Biochemist: This site on a HEPN domain-containing protein from Eubacteriales mixes exposed hydrophobic side chains with acids and lysines. An antibody Fv has to cover the greasy parts while compensating any charges it takes out of water. Numbering runs sequentially along each chain.

The target is: MNFDQIYYASGQHKEHFLALVNTKKSNESGYYSAYYILTSSKEIWSLAKKHTQLEEIDFDKILGHGLVSSYKSLVLLAQHLFMASDCFDLDRALESWDQPSYSVALQAIKLRWSLSRDSSEDF

The starting Fv is: VH: QVQLQESGGGLVNLGGSMTLSCVASGFTFKYYGMSWVRQTPEKTLELVAAIDKKKRDIYYPDTLKGRVTISRDNAKKTLYLQMSSLNFEDTALYYCARLLPHSYLLLYWGQGTTVTVSS VL: DIELTQSPPSLPVSLGDQVSISCRSSQSLLDKKGNNYLHWYLQKPGQSPKLVIYKADDRLSGVPDRFSGSGSGTDFTLKISRVAAEDLGLYFCSQSLQPPVTFGSGTKLEIK

Structural biologist: These structures and binding effects are model predictions, and experiments might disagree. Initially, the heavy chain covers target F82 and M83 and pairs with the acids E56 and D86. The light chain meets target K25, N27, L54 and E55. The best design so far serves as the baseline.

Biochemist: Does light-chain Y54E favour binding or disfavour it?

Structural biologist: It strongly disfavours predicted binding. This framework tyrosine rests against target L54 and E55 and hydrogen-bonds to E55. With glutamate, the Fv cannot be placed reliably. Replacing a broad nonpolar surface with a charge, especially an acid beside an acid, is a plausible cause.

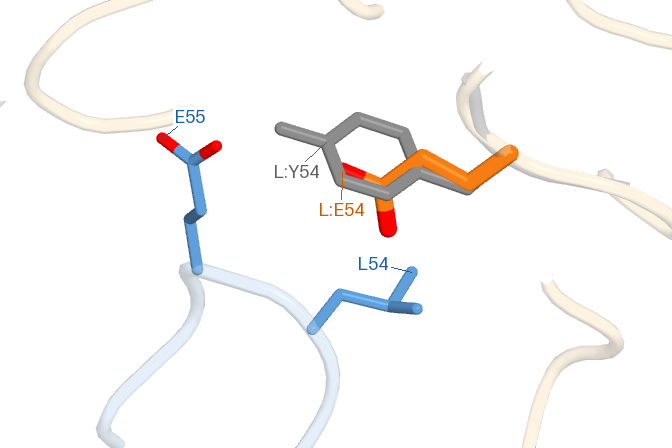
Light-chain Y54E is laid onto the earlier pose, with the old side chain gray, the new one orange, and target L54 and E55 blue. Dashes in these pictures mark polar contacts in a single prediction; the text counts only contacts that most of the models share.

Biochemist: Could heavy-chain R98K/light-chain Y54V give a tighter hold?

Structural biologist: No, a looser hold is predicted. In the baseline, R98 in CDR-H3 forms a salt bridge with target E56. Lysine keeps the charge with less reach, and valine offers less surface than tyrosine. The variant's pose is uncertain, and either mutation could be responsible.

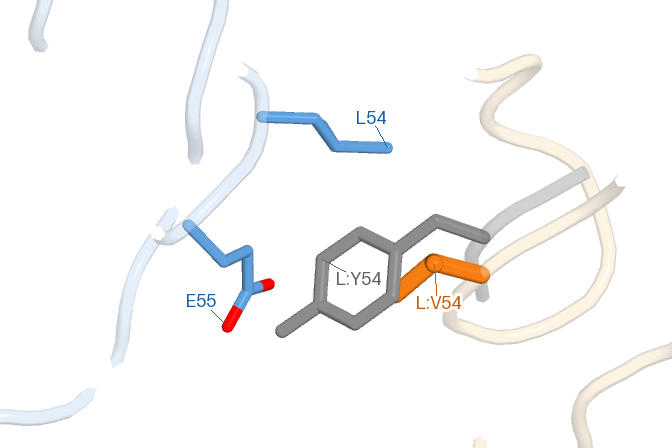
Light-chain Y54V is shown with target L54 and E55.

Biochemist: Would heavy-chain T28D/light-chain L60V be a gain or a loss?

Structural biologist: Neither, by prediction. Position 28 in CDR-H1 loses its hydrogen bond to target D60, while valine in CDR-L2 keeps leucine's contact with target L54. Heavy-chain H102 gains packing against target F82, which may compensate.

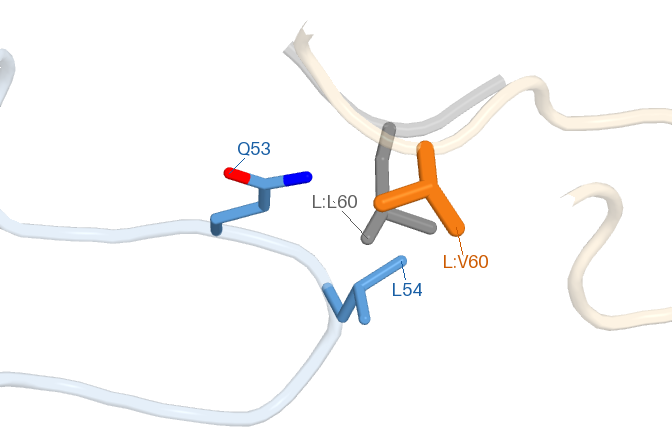
Light-chain L60V appears beside target Q53 and L54.

Biochemist: Is the heavy-chain Y32T variant stronger or weaker than the baseline?

Structural biologist: Weaker, in the model. The CDR-H1 tyrosine lies against target M83, whereas threonine makes no lasting contact. Heavy-chain K53 picks up packing against that methionine, apparently too little to replace an aromatic ring.

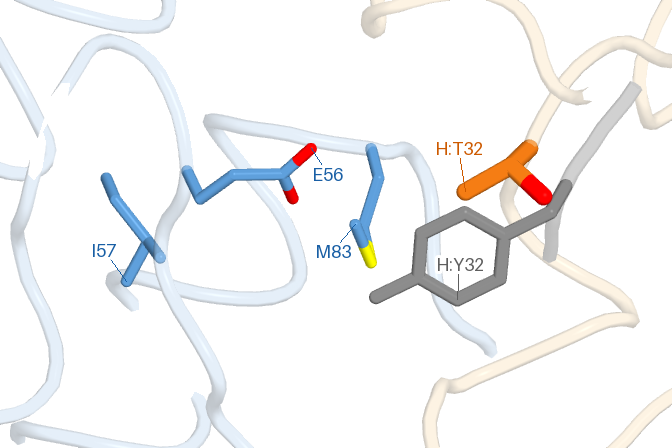
Heavy-chain Y32T is shown with target E56, I57 and M83.

Biochemist: Does light-chain D31E favour binding or disfavour it?

Structural biologist: Neither, the prediction suggests. The CDR-L1 aspartate hydrogen-bonds to target N27, and the longer glutamate only grazes it. Heavy-chain H102 again gains contact with target F82, so the lost bond may be minor or offset.

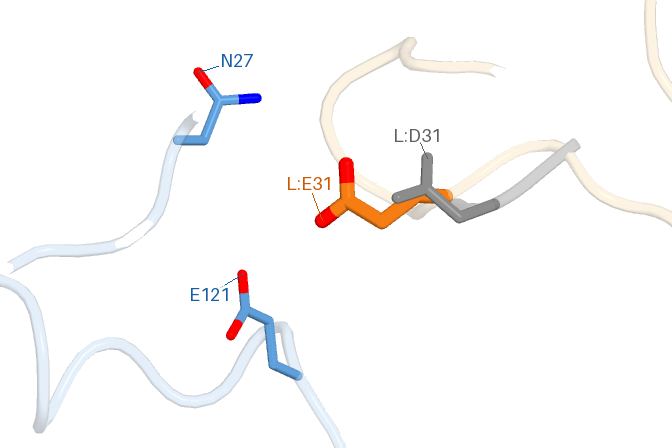
Light-chain D31E appears with target N27 and E121.

Biochemist: Could light-chain K33R/L60I tighten the hold?

Structural biologist: No, the modelled hold stays similar. Arginine in CDR-L1 sits against target N27 as lysine does. Isoleucine at position 60 loses steady contact with target L54, suggesting that this contact contributes little.

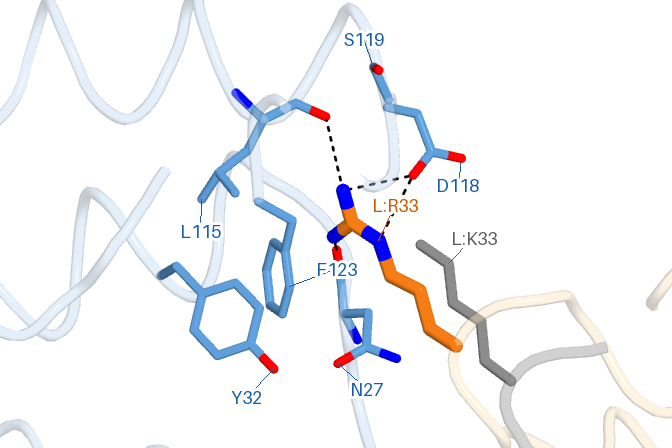
Light-chain K33R is shown with target residues including N27, Y32 and S119.

Biochemist: Would heavy-chain K30Y/light-chain Y54L be a gain or a loss?

Structural biologist: A large predicted loss. Tyrosine cannot reproduce the salt bridge from K30 in CDR-H1 to target D86, and leucine cannot hydrogen-bond to target E55 through its side chain. No dependable pose emerges, and this pair alone cannot separate the effects.

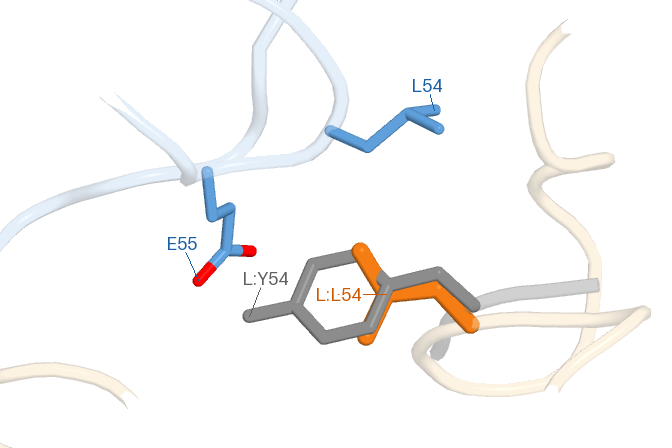
Light-chain Y54L appears beside target L54 and E55.

Biochemist: Is the heavy-chain Y32R variant a stronger or weaker binder?

Structural biologist: Much weaker, as computed, with no trustworthy pose. A flexible, charged side chain replaces the ring against target M83. Together with the threonine result, this suggests that the methionine prefers a broad, largely nonpolar partner.

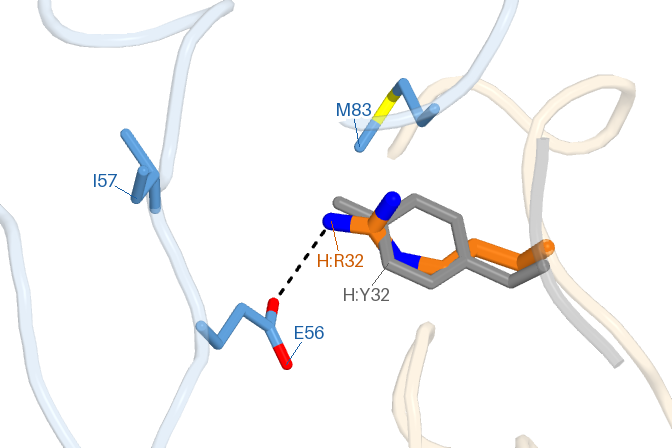
Heavy-chain Y32R is shown with target E56, I57 and M83.

Biochemist: Does light-chain Y54K/S61G favour binding or disfavour it?

Structural biologist: It is predicted to disfavour it sharply. Lysine might seem suited to target E55, but it gives up the ring, and the complex is no longer convincingly placed. S61 in CDR-L2 only brushes target Q53, so I suspect lost packing at position 54, although glycine could also loosen the loop.

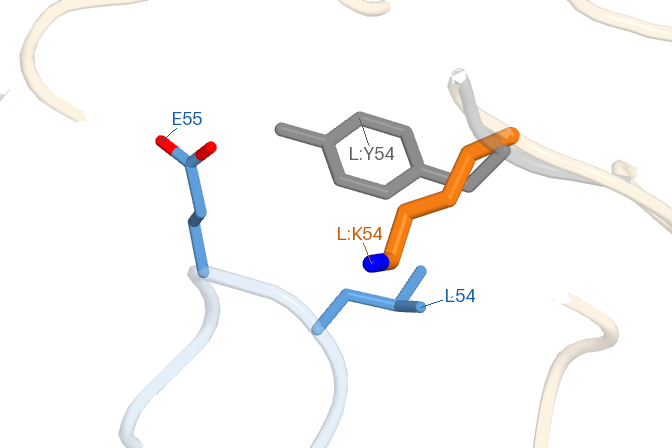
Light-chain Y54K is laid onto the earlier pose beside target L54 and E55.

Biochemist: Could heavy-chain K53F/light-chain Y54L give a tighter hold?

Structural biologist: No, the expected hold is similar. Phenylalanine in CDR-H2 loses lysine's hydrogen bond to the target M83 backbone and scarcely meets that residue. Leucine keeps packing against target E55, without the hydrogen bond or the target L54 contact, and heavy-chain H102 gains packing against target F82. Leucine is therefore tolerable in this setting, which casts suspicion on heavy-chain K30Y in the earlier pair.

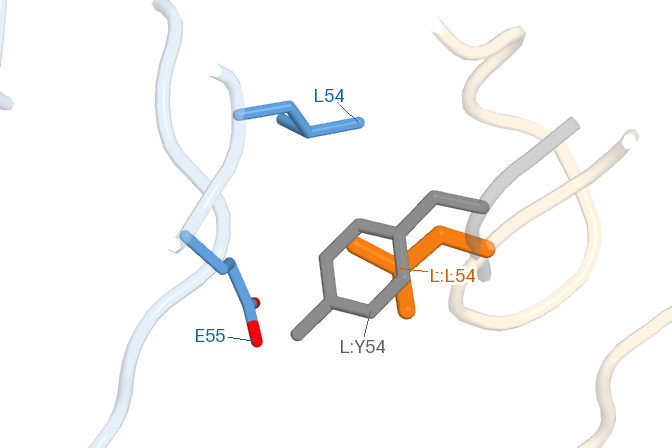
Light-chain Y54L is shown with target L54 and E55.

Biochemist: Would light-chain Y37M be a gain or a loss?

Structural biologist: Neither one, in the model. The CDR-L1 tyrosine's hydrogen bond to target N27 disappears, and methionine finds no stable partner. That asparagine also bonds to light-chain D31 and N35, perhaps making one partner dispensable. The starting design remains the baseline.

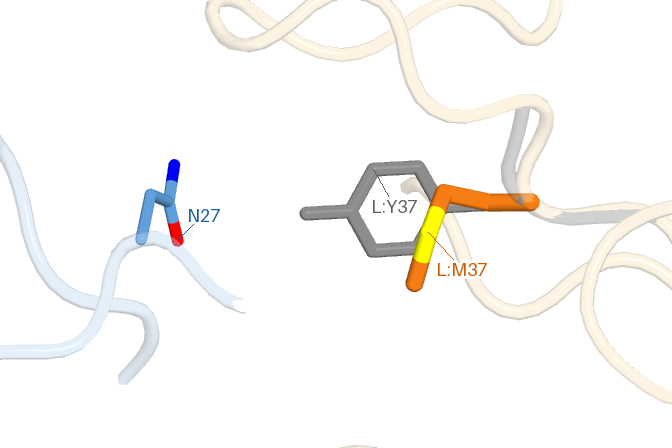
Light-chain Y37M appears beside target N27.

Biochemist: Is light-chain Y54F/L60T stronger or weaker than that baseline?

Structural biologist: Stronger by prediction, and it becomes the baseline. Phenylalanine stays against target E55, losing tyrosine's hydrogen bond and its contact with target L54. Threonine keeps position 60 against target L54, and heavy-chain H102 gains packing against target F82. That gain also occurs in neutral variants, so the contacts do not clearly explain the improvement, and neither mutation earns sole credit.

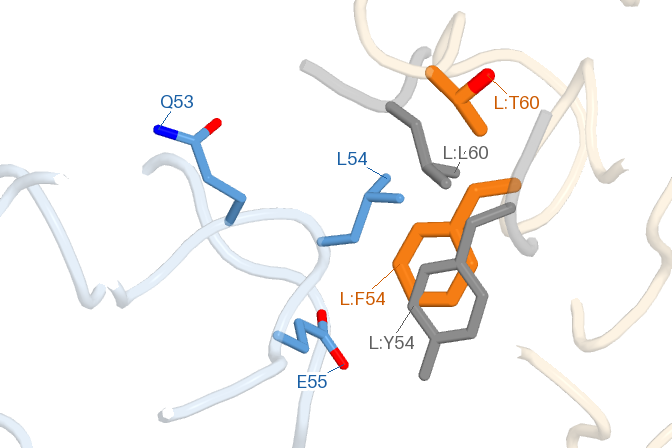
Light-chain Y54F/L60T is shown with target Q53, L54 and E55.

Biochemist: Does heavy-chain Y32W/light-chain F54N favour binding or disfavour it?

Structural biologist: It greatly disfavours computed binding. Yet tryptophan still meets target M83, and asparagine contacts target L54 and E55, hydrogen-bonding to the latter. Heavy-chain P101 gains contact with target M83, and heavy-chain Y108 packs and hydrogen-bonds with target E56. However, target K25 loses a hydrogen bond from the light-chain K55 backbone and a salt bridge with light-chain D58. Those losses may matter, but neither mutation can be singled out.

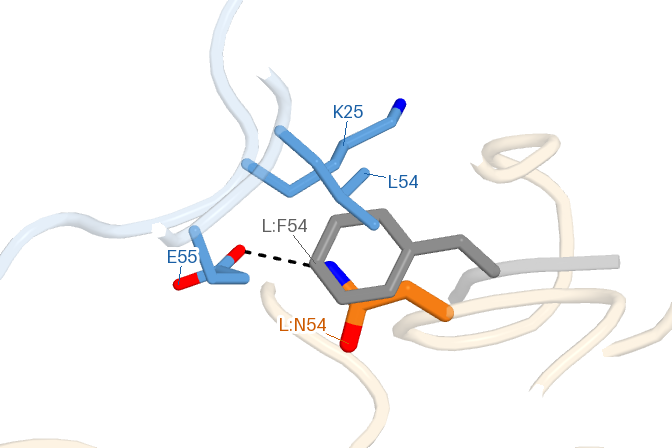
Light-chain F54N appears with target K25, L54 and E55.

Biochemist: Could heavy-chain K55G/Y108W tighten the hold?

Structural biologist: Yes, a tighter hold is predicted, and both mutations carry forward. Position 55 in CDR-H2 has no persistent target contact before or after, and either ring at position 108 in CDR-H3 only skims target E56. The contacts leave this gain unexplained.

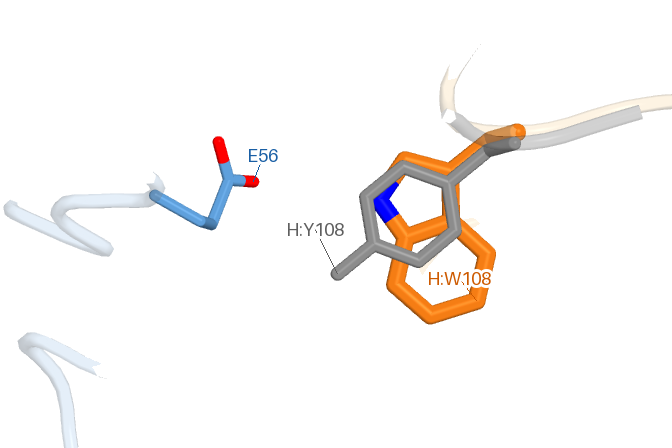
Heavy-chain Y108W is shown beside target E56.

Biochemist: Would heavy-chain P101V be a gain or a loss?

Structural biologist: A predicted gain, and it joins the baseline. Proline in CDR-H3 rests against target F82, while valine reaches both F82 and M83. Its branched side chain probably covers this hydrophobic patch more fully. Elsewhere, light-chain K55 gains a hydrogen bond to the target K25 backbone, while light-chain D58 loses packing against that lysine.

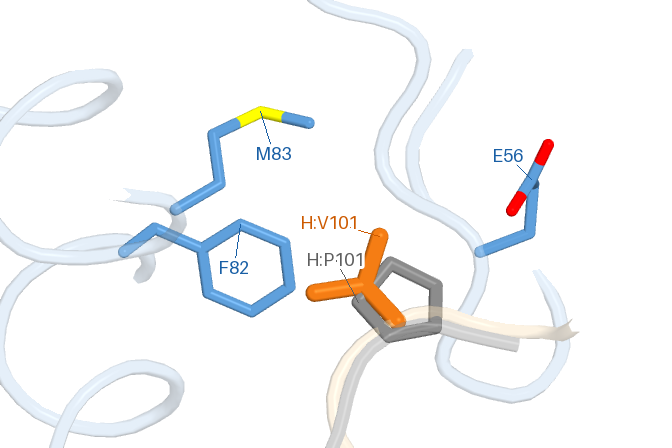
Heavy-chain P101V appears with target E56, F82 and M83.

Biochemist: Is the light-chain D58Y variant stronger or weaker than the baseline?

Structural biologist: Weaker, as modelled, so the aspartate stays. This CDR-L2 residue forms a salt bridge with target K25 and lies against target L54, whereas tyrosine only grazes target T23 and L54. Target K25 also loses its salt bridge with light-chain D57, plus packing and a backbone hydrogen bond from light-chain K55. The mutation seems to unsettle the surrounding network.

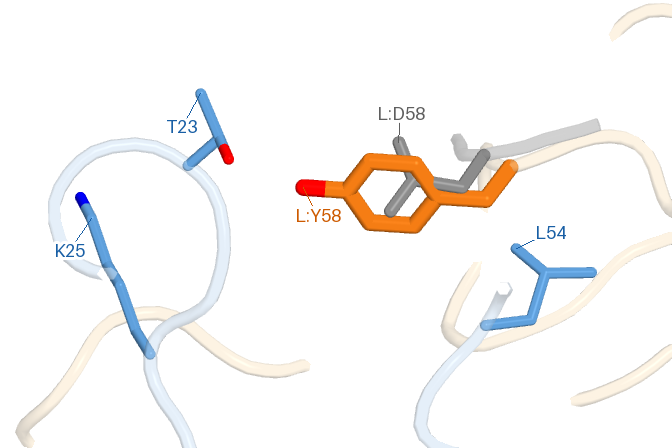
Light-chain D58Y is shown with target T23, K25 and L54.

Biochemist: Which design comes out best overall?

Structural biologist: The one combining heavy-chain K55G/P101V/Y108W with light-chain Y54F/L60T. Its predicted binding is far better than the starting design's, and its interface is modelled with confidence.

Its sequence is: VH: QVQLQESGGGLVNLGGSMTLSCVASGFTFKYYGMSWVRQTPEKTLELVAAIDKKGRDIYYPDTLKGRVTISRDNAKKTLYLQMSSLNFEDTALYYCARLLVHSYLLLWWGQGTTVTVSS VL: DIELTQSPPSLPVSLGDQVSISCRSSQSLLDKKGNNYLHWYLQKPGQSPKLVIFKADDRTSGVPDRFSGSGSGTDFTLKISRVAAEDLGLYFCSQSLQPPVTFGSGTKLEIK

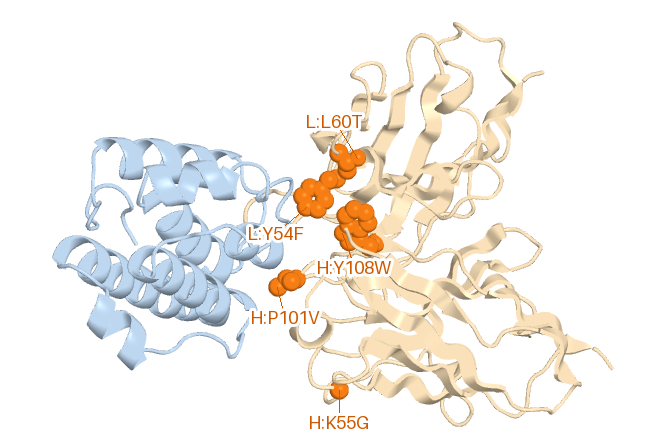
The whole final complex shows the target in pale blue and the binder in pale orange, with side chains that differ from the start as orange spheres.

Biochemist: So what does this target want from a binder?

Structural biologist: The predictions favour hydrophobic cover over target F82 and M83, with valine at heavy-chain 101 and tyrosine at heavy-chain 32. Heavy-chain Y31 and H102 also cover that patch, though no variant tests them. Light-chain 54 does best with a sizeable, largely nonpolar side chain against target L54 and E55. Phenylalanine serves well alongside light-chain T60, so the hydroxyl appears unnecessary.

Around that packing, they favour matched charges: light-chain D57 and D58 facing target K25, and light-chain K55 facing target E55. Heavy-chain K30 and R98, facing target D86 and E56 respectively, look worth keeping, though that evidence comes from paired mutations. Heavy-chain G55 and W108 are favoured together, for unclear reasons. Individual hydrogen bonds to target N27 or D60 seem negotiable, as does the side chain at light-chain 60.

The predictions argue against small or charged replacements at heavy-chain 32, against small, strongly polar or charged ones at light-chain 54, and against trading the acid at light-chain 58 for a bulky ring.